The target was a virion structural protein.

Target sequence: MSMTPINYNLVVKELSNGLVALDSDEAKRLNFRPGLDLSEFRTIRYGAGRQRGVTAHAVDMAAKHRGSVLYLVHAVALRDEVVEKFHAKASGDGWLTVHSGYLPENWQNATGSGLSGYEKFSLVIVDEAGFFFNKFSFDKIYRSLADVVTPDVVIHLIN

Starting minibinder sequence: MSEKERYLKMIEERMKELEEIAKDPAMSPKTRRYAERFLKRAKKRVDFIKKSNVSDEEKEEYYEALANDVKDDLKELKILERVEKAKAQ

The predicted pose of the binder on its target:
């Protein structure tokens, strides 16, 4: 019984101070291509090692989020566990999409403007990000994220 | 029948299952609401694909992906109902 609880909400709050708005003067000056702007300006990276409660934090954050959430997992077998934990924690009718792999092209059709009842993602969580990006190209994922996220998205890479 | 038509038929059958869940008074209120949201989303995606100006081969790929997405939605509803029943004891 040696585990000290980690206040991930405080970690997220402090790291979020470094986020850069995509329409800011800084972002316009640097003029990164789509996808690279997300990795440089809208991404926070954290974790405290295995079994330190970061996945429980991630699911809780998804359950409380107001907006559409994309939750990326490195294996399809992990999907049902995340979905179950999400519904156990969610008090409202949140939108969660749990996915493993490269983003399908048909999501542009499902998340494009004018598709009522399906919104672009304003929160992206990459759980066990080390394993995820060992299997799926960081650049390719981020390029495809650019098509399906809101301008104010926050992307969490957690381990 | 073409593969496009086969996938669309699968989607329509699965949307009927969503509708049955949405109207089933034995299901929790939350499960019924999610079923209705998934059904509305699937209907709009079918309409979008039908109206898209792409080849039949591309529509076939989109219908296949949608059929799988609706299958996953139905699976999510089973998980949700299990969770909701546990909350109600």
């Amino acid at each position: 019984m040696s585990m000290t609880p980690i206040n991930y909400n405080l970690v997220v709050k402090e790291l979020s101070n470094g986020l850069v708005a995509l329409d800011s003067d800084e972002a316009k000056r640097l003029n990164f291509r789509p996808g690279l702007d997300l990795s440089e300006f809208r991404t926070i990276r954290y974790g405290a090692g295995r079994q330190r409660g970061v996945t429980a934090h991630a699911v809780d954050m998804a359950a409380k989020h107001r907006g559409s959430v994309l939750y990326l997992v490195h294996a399809v077998a992990l999907r049902d566990e995340v979905v179950e934990k999400f519904h156990a924690k969610a008090s409202g009718d949140g939108w969660l999409t749990v996915h493993s792999g490269y983003l399908p092209e048909n999501w542009q059709n499902a998340t494009g403007s004018g598709l009522s009842g399906y919104e672009k993602f304003s929160l992206v969580i990459v759980d066990e990000a080390g394993f995820f990006f060992n299997k799926f190209s960081f650049d390719k994922i981020y390029r495809s994220l650019a098509d399906v996220v809101t301008p104010d998205v926050v992307i969490h890479l957690i381990n | 029948m073409s593969e496009k038509e086969r996938y669309l038929k699968m989607i329509e059958e699965r949307m009927k299952e969503l509708e049955e869940i949405a109207k089933d008074p034995a299901m929790s209120p939350k499960t019924r609401r999610y079923a209705e949201r998934f059904l509305k989303r699937a209907k709009k995606r079918v309409d979008f694909i039908k109206k898209s100006n792409v080849s039949d081969e591309e529509k076939e790929e989109y219908y296949e992906a949608l059929a799988n997405d609706v299958k996953d939605d139905l699976k999510e509803l089973k998980i949700l109902e299990r969770v909701e029943k546990a909350k109600a004891q």

Every structure and every effect on binding here was a computer prediction, not a measurement.

The first variant was M27K/R37H. The binder's Met27 sat in a loop with no lasting target contact, while Arg37, on helix 2, lay against the target's Asp93 and Trp95 and hydrogen-bonded to the Asp93 backbone. The predicted effect on binding was negative, so the starting design remained the parent sequence. His37 kept Trp95 and bonded to the target's Tyr118, but the binder's Phe38 and Phe48 lost hydrophobic contacts, which may have outweighed that gain.

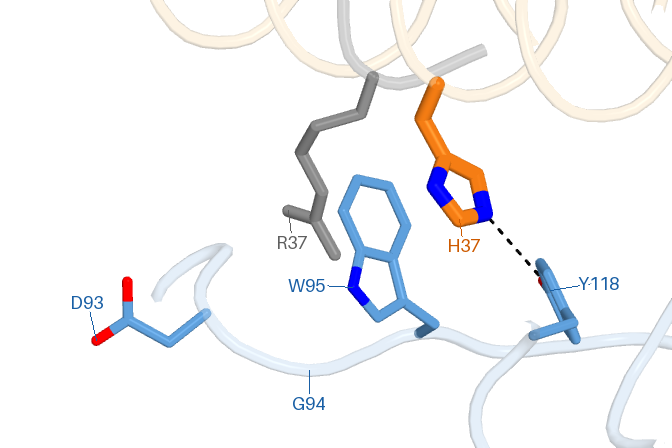
R37H near target Asp93, Trp95 and Tyr118, with the old side chain gray, the new one orange and the target's residues blue. These views use one predicted model apiece and draw its polar contacts as dashes; the description keeps to bonds found in a majority of the models.

Next came F48L/E58V. Phe48, on helix 2, rested on the target's Asn109 and Leu115, and Glu58, on helix 3, had no regular partner. Our model suggested that the pair hindered recognition of the target, and it was dropped. Neither new side chain held a contact, so leucine was perhaps too short to span a gap that an aromatic ring could bridge.

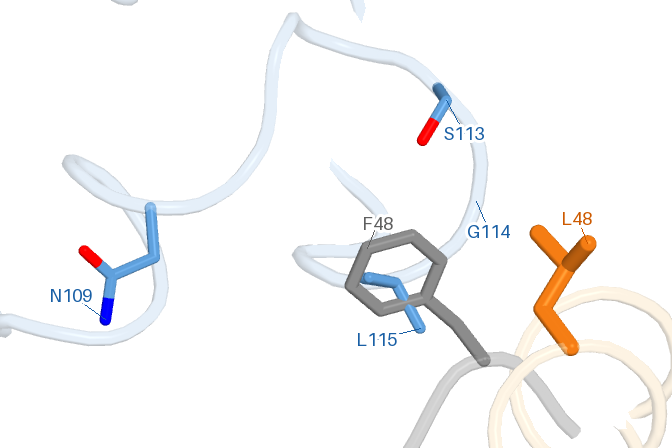
F48L beside target Asn109 and Leu115.

E61K/E76H changed two glutamates on helix 3. Glu61 stood outside the interface, whereas Glu76 touched the target's Val83 and hydrogen-bonded to its His87. Computed against the parent sequence, the outcome was positive for binding, and both substitutions were carried forward. His76 preserved those contacts and added the target's Leu96. The binder also shifted, bringing its Tyr34 onto target Trp95 and into a bond with the Leu96 backbone. A neutral ring plausibly suited this partly hydrophobic spot better than a carboxylate, although E76H was never tested alone.

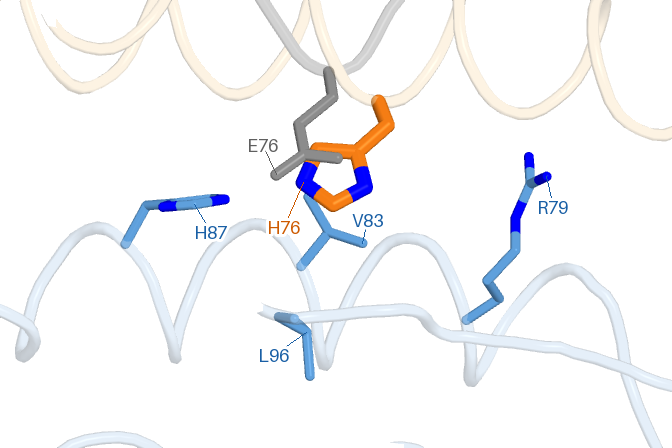
E76H among target Val83, His87 and Leu96.

R33A/S52A/D72R altered a noncontacting loop serine and two salt bridges, from binder Arg33 to target Asp93 and from binder Asp72 to target Arg79. When these substitutions entered the parent sequence, predicted binding held steady, and they were not kept. Ala33 settled on the target's Trp95, and Arg72 stayed beside Arg79 while bonding to the target's His99. The new contacts may have offset the lost bridges.

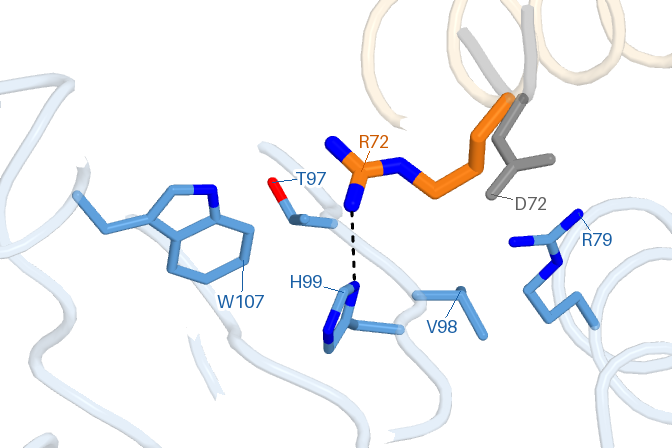
D72R near target Arg79, His99 and Trp107.

R33H/Y34M/L66H replaced the same Arg33, the noncontacting Leu66, and Tyr34, which reached from helix 2 to the target's His87 and Trp95 and bonded to its backbone at Gly94 and Leu96. Benchmarked against the parent sequence, this variant ranked far lower for predicted binding. No reliable bound structure emerged. Methionine has neither tyrosine's ring nor its hydroxyl, making Y34M a likely, though unproven, cause.

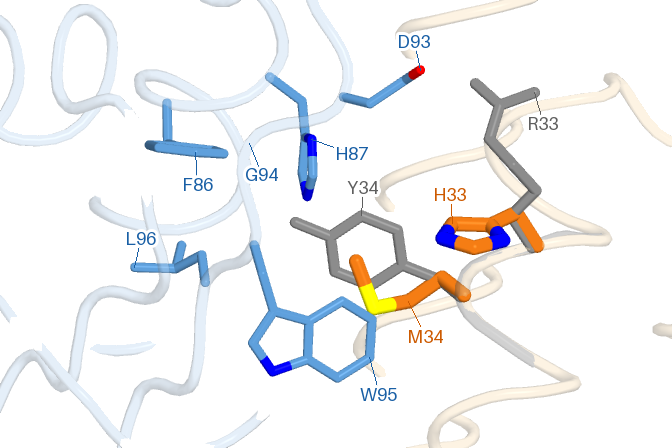
Y34M and R33H overlaid on the parent pose, near target His87, Asp93 and Trp95.

In I49A/K75L, the original Ile49 touched the target's Asn106, and Lys75 paired with its Asp80 while sitting near its positively charged Arg79. The modelled effect on binding was neutral, and the parent sequence stayed. Ala49 lost contact and Leu75 only grazed Arg79. Removing an attraction and a repulsion together may have cancelled out.

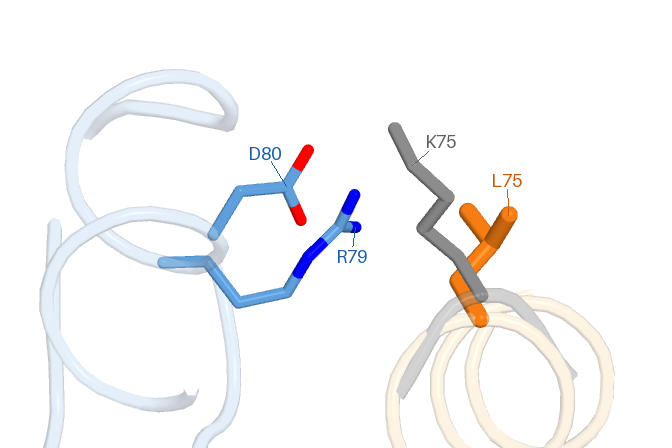
K75L opposite target Arg79 and Asp80.

K44M/K87I exchanged two binder lysines. Lys44 brushed the target's Ser116, and Lys87, late in helix 3, touched its Ala88 and bonded to its backbone at His87 and Ala90. Our model suggested that recognition was unaffected, so neither substitution was retained. Met44 found the target's Ala110, while Ile87 merely skimmed His87, implying that those backbone bonds were dispensable.

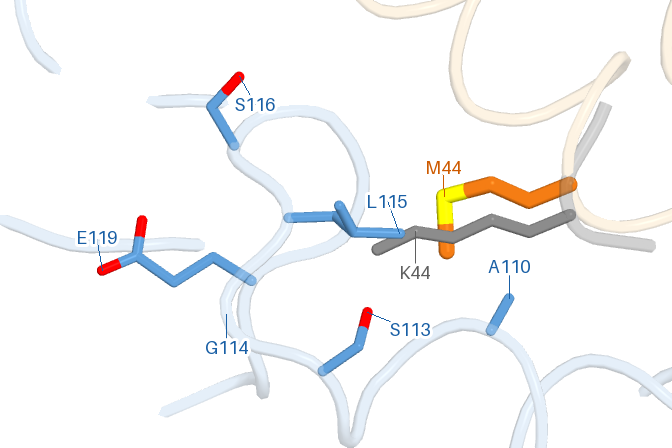
K44M near target Ala110, Leu115 and Ser116.

L80N/R82K lay on helix 3, where Leu80 leaned on the target's His87 and Arg82 just reached its Glu84. Compared with the parent sequence, the computed outcome was strongly negative for binding. The binder could not be placed with confidence. Since R82K conserved the charge, losing leucine's hydrophobic surface seemed the likelier explanation.

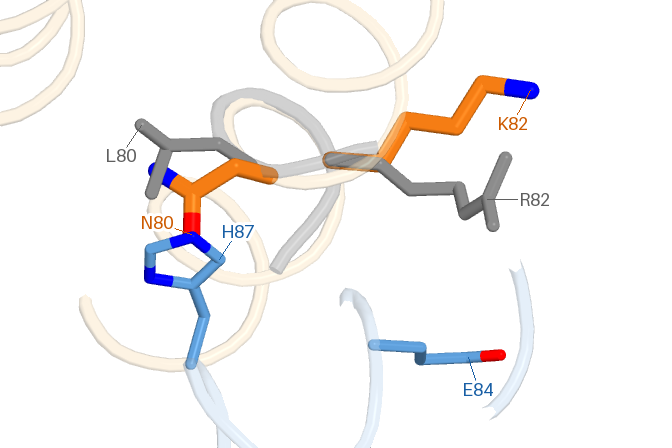
L80N and R82K superimposed on the parent pose, beside target Glu84 and His87.

L80T/R82E altered the same contacts with target His87 and Glu84. With this pair in the parent sequence, predicted binding declined sharply. Neither new residue engaged the target, the binder moved, and its His76 came off target Leu96. Threonine may have been too small to replace leucine, and Glu82 may have been repelled by the target's Glu84.

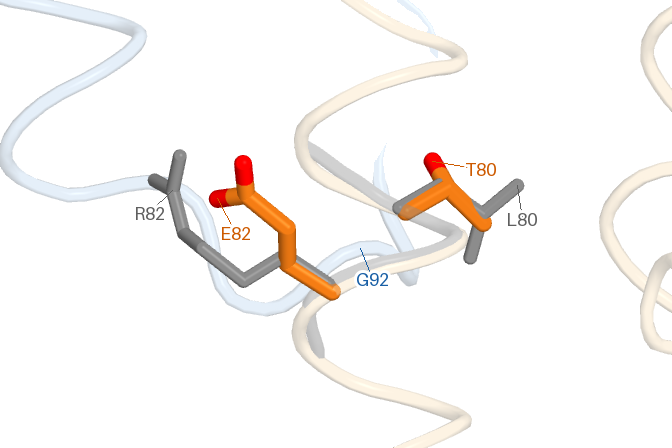
L80T and R82E with target Gly92, the parent binder overlaid on the new pose.

L80I/V83D changed Leu80, against target His87, together with the binder's Val83, which touched the target's Glu84, His87 and Ala88. Set against the parent sequence, the variant ranked much lower for computed binding. It gave no trustworthy pose. Aspartate would have put a negative charge beside the target's Glu84, and isoleucine's different branching may also have disturbed the fit.

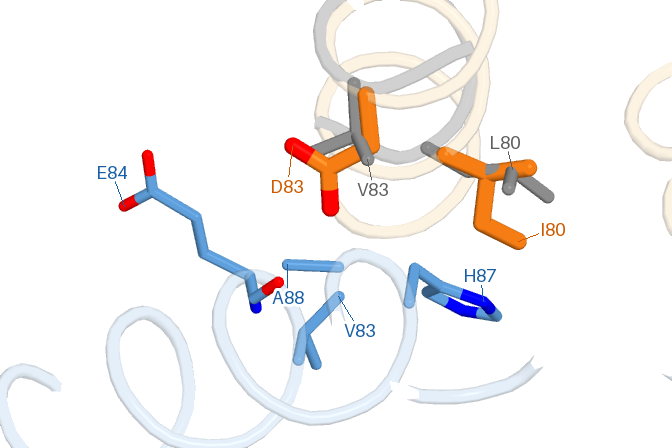
V83D and L80I laid onto the parent pose, near target Glu84, His87 and Ala88.

I79H/K87R involved Ile79, nestled against Asp80, Val83 and Glu84 on the target's helix, and Lys87, bonded to the target's backbone. The predicted effect on binding was severely negative. No dependable arrangement was found. Position 87 had already tolerated isoleucine, so I suspect the polar histidine ring fitted poorly at position 79.

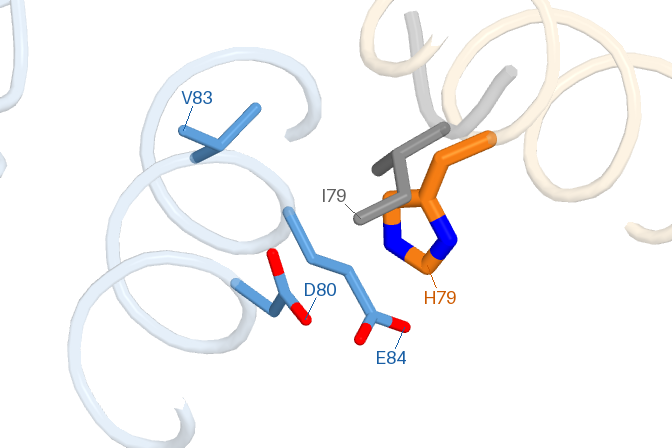
I79H against target Asp80, Val83 and Glu84.

In K30R/F48Y/Y62F, Lys30 had lightly touched the target around Gly92, Phe48 now lay on its Asn106 and Ser113, and Tyr62 bonded to its Glu105. Our model indicated no real change in recognition, and the parent sequence stood. Arg30 bonded to target His87 and the Gly92 backbone, Tyr48 met target Leu115, and Phe62 met target Asn109. Both aromatic positions kept their rings, which probably let them find alternative packing.

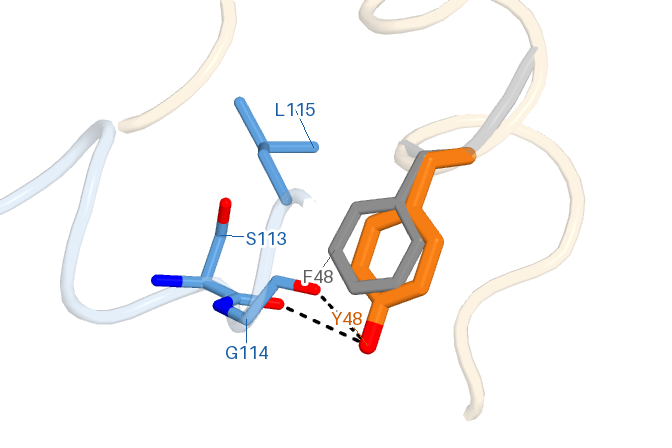
F48Y near target Ser113 and Leu115, with the parent binder overlaid on the new pose.

F48Y/I79Q again changed the ring touching target Asn106 and Ser113, along with the isoleucine against the target's helix. The computed outcome, relative to the parent sequence, was heavily negative for binding. The binder shifted, Tyr48 moved to the target's Gly117 and Tyr118, and Gln79 scarcely reached its Val83 and Glu84. Because F48Y had just been tolerated, this pointed again to a need for hydrophobic packing at position 79.

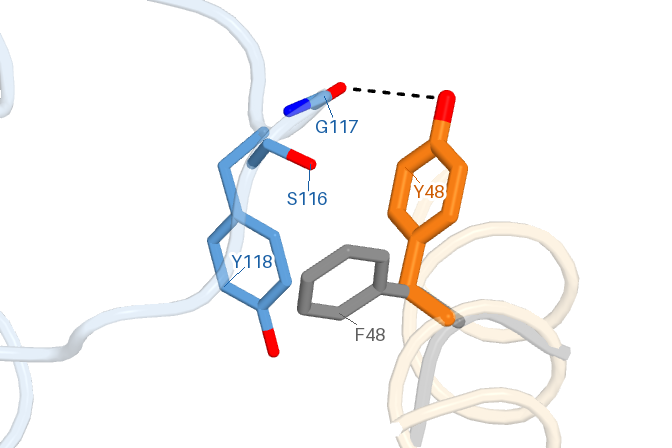
F48Y near target Gly117 and Tyr118, with the parent binder superimposed on the new pose.

R37S/K44N/V83H replaced Arg37, now on target Trp95 and Tyr118, Lys44, at the edge of target Ser116, and the binder's Val83, on target Glu84, His87 and Ala88. When these were introduced, modelled binding held level, and they were set aside. In a shifted pose, Ser37 kept Trp95 and His83 kept His87 and Ala88. A new salt bridge from binder Arg82 to target Glu84 may have helped compensate for lost contacts.

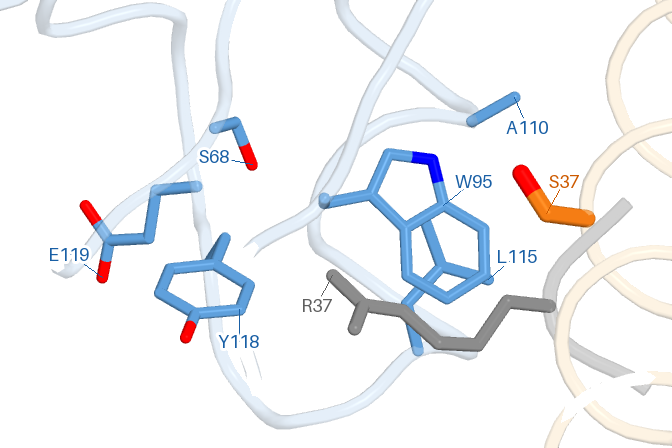
R37S near target Trp95, Tyr118 and Glu119.

R33A/R37H/D72F removed the salt bridges to target Asp93 and Arg79 and changed the arginine lying on target Trp95 and Tyr118. Benchmarked against the parent sequence, this variant ranked higher for predicted binding, and all three substitutions were carried forward. Ala33 and His37 both met Trp95, His37 also touched Tyr118 and bonded to target Glu119, and Phe72 covered the target's Arg79 and Val83. R33A and R37H had each appeared earlier without a gain, so the phenyl ring's added packing was an appealing explanation, but the three may have worked together.

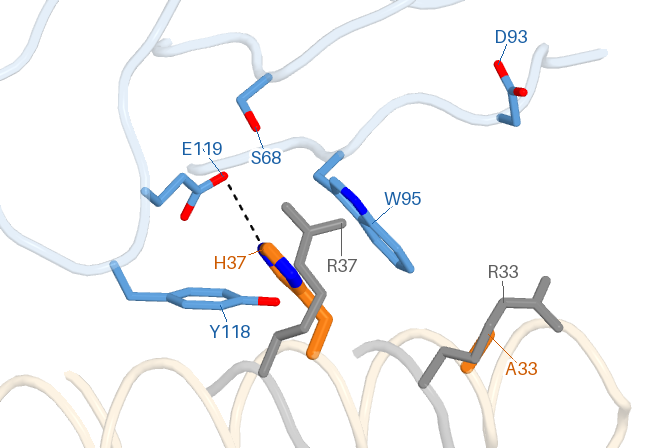
R37H and R33A around target Asp93, Trp95, Tyr118 and Glu119.

D69N/H76F/V83L ran along helix 3. Asp69 bonded to the target's Trp107, His76 bonded to its His87 while touching its Val83 and Leu96, and the binder's Val83 rested on target Glu84 and His87. The expected effect on binding was strongly negative. The complex was too uncertain to interpret. Phenylalanine could not make the hydrogen bond that glutamate and histidine had both supplied at position 76, though the other substitutions may have contributed.

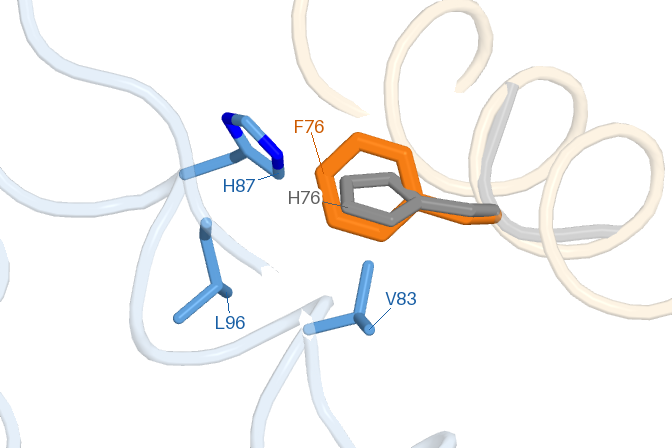
H76F placed on the parent pose, among target Val83, His87 and Leu96.

F72Y/K75N/K87L changed the ring on target Arg79 and Val83, the lysine paired with target Asp80, and the lysine bonded to the backbone of target His87. Our model suggested that recognition was unchanged, and the parent sequence was retained. Tyr72 stayed on Arg79, Asn75 hydrogen-bonded to Asp80, and Leu87 grazed His87. A ring and a polar partner for Asp80 apparently preserved enough of the interface.

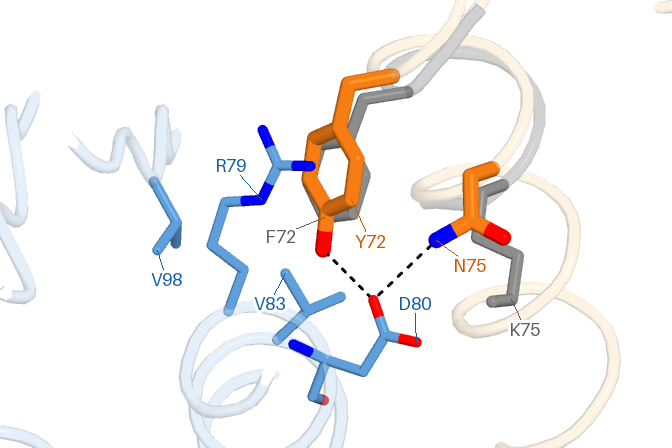
F72Y and K75N beside target Arg79, Asp80 and Val83.

E84S/K87I replaced the binder's Glu84, which brushed target His87, and Lys87, which bonded to that residue's backbone and touched target Ala88. Against the parent sequence, the variant ranked about equally for predicted binding and was not adopted. Ser84 made no lasting contact and Ile87 only faint ones, again suggesting that these positions contributed little.

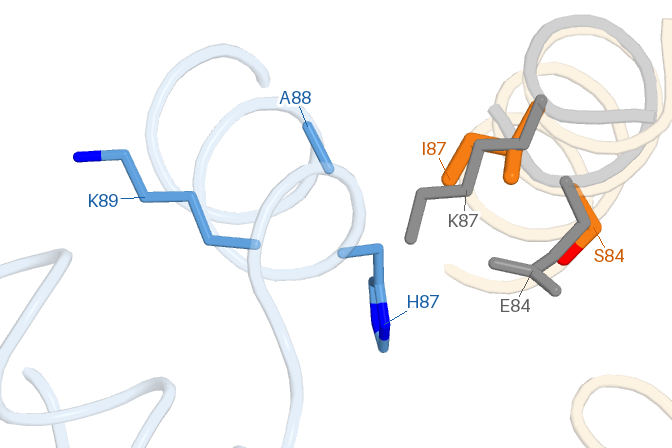
K87I and E84S near target His87, Ala88 and Lys89.

The best design therefore carried R33A/R37H/E61K/D72F/E76H. It ranked far above the starting design for predicted binding, with a confidently modelled interface.

Final sequence: MSEKERYLKMIEERMKELEEIAKDPAMSPKTRAYAEHFLKRAKKRVDFIKKSNVSDEEKEKYYEALANDVKFDLKHLKILERVEKAKAQ

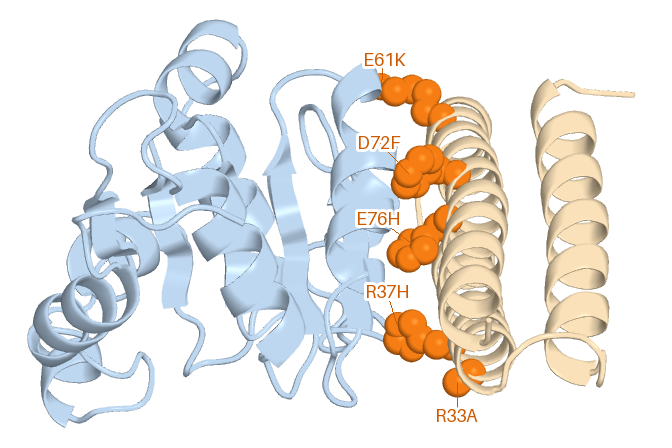
The final complex, with the target pale blue, the binder pale orange and side chains that differ from the start as orange spheres.

So what did this target want? On binder helix 3, the predictions favored hydrophobic packing along the target helix from Arg79 to His87: an aromatic ring at 72, isoleucine at 79 and leucine at 80, with a histidine at 76 that could both pack and hydrogen-bond. On helix 2, they favored Tyr34 against the target's Trp95 strand, flanked by a small Ala33 and by His37, with an aromatic residue at 48. Binder positions 44, 75 and 87 were forgiving.

Because substitutions came in groups, these assignments remained inferences. The predictions argued most consistently against polar replacements at binder positions 79 and 80, and more tentatively against losing Tyr34, giving up the hydrogen bond at 76, or placing an acid at 83 beside the target's Glu84.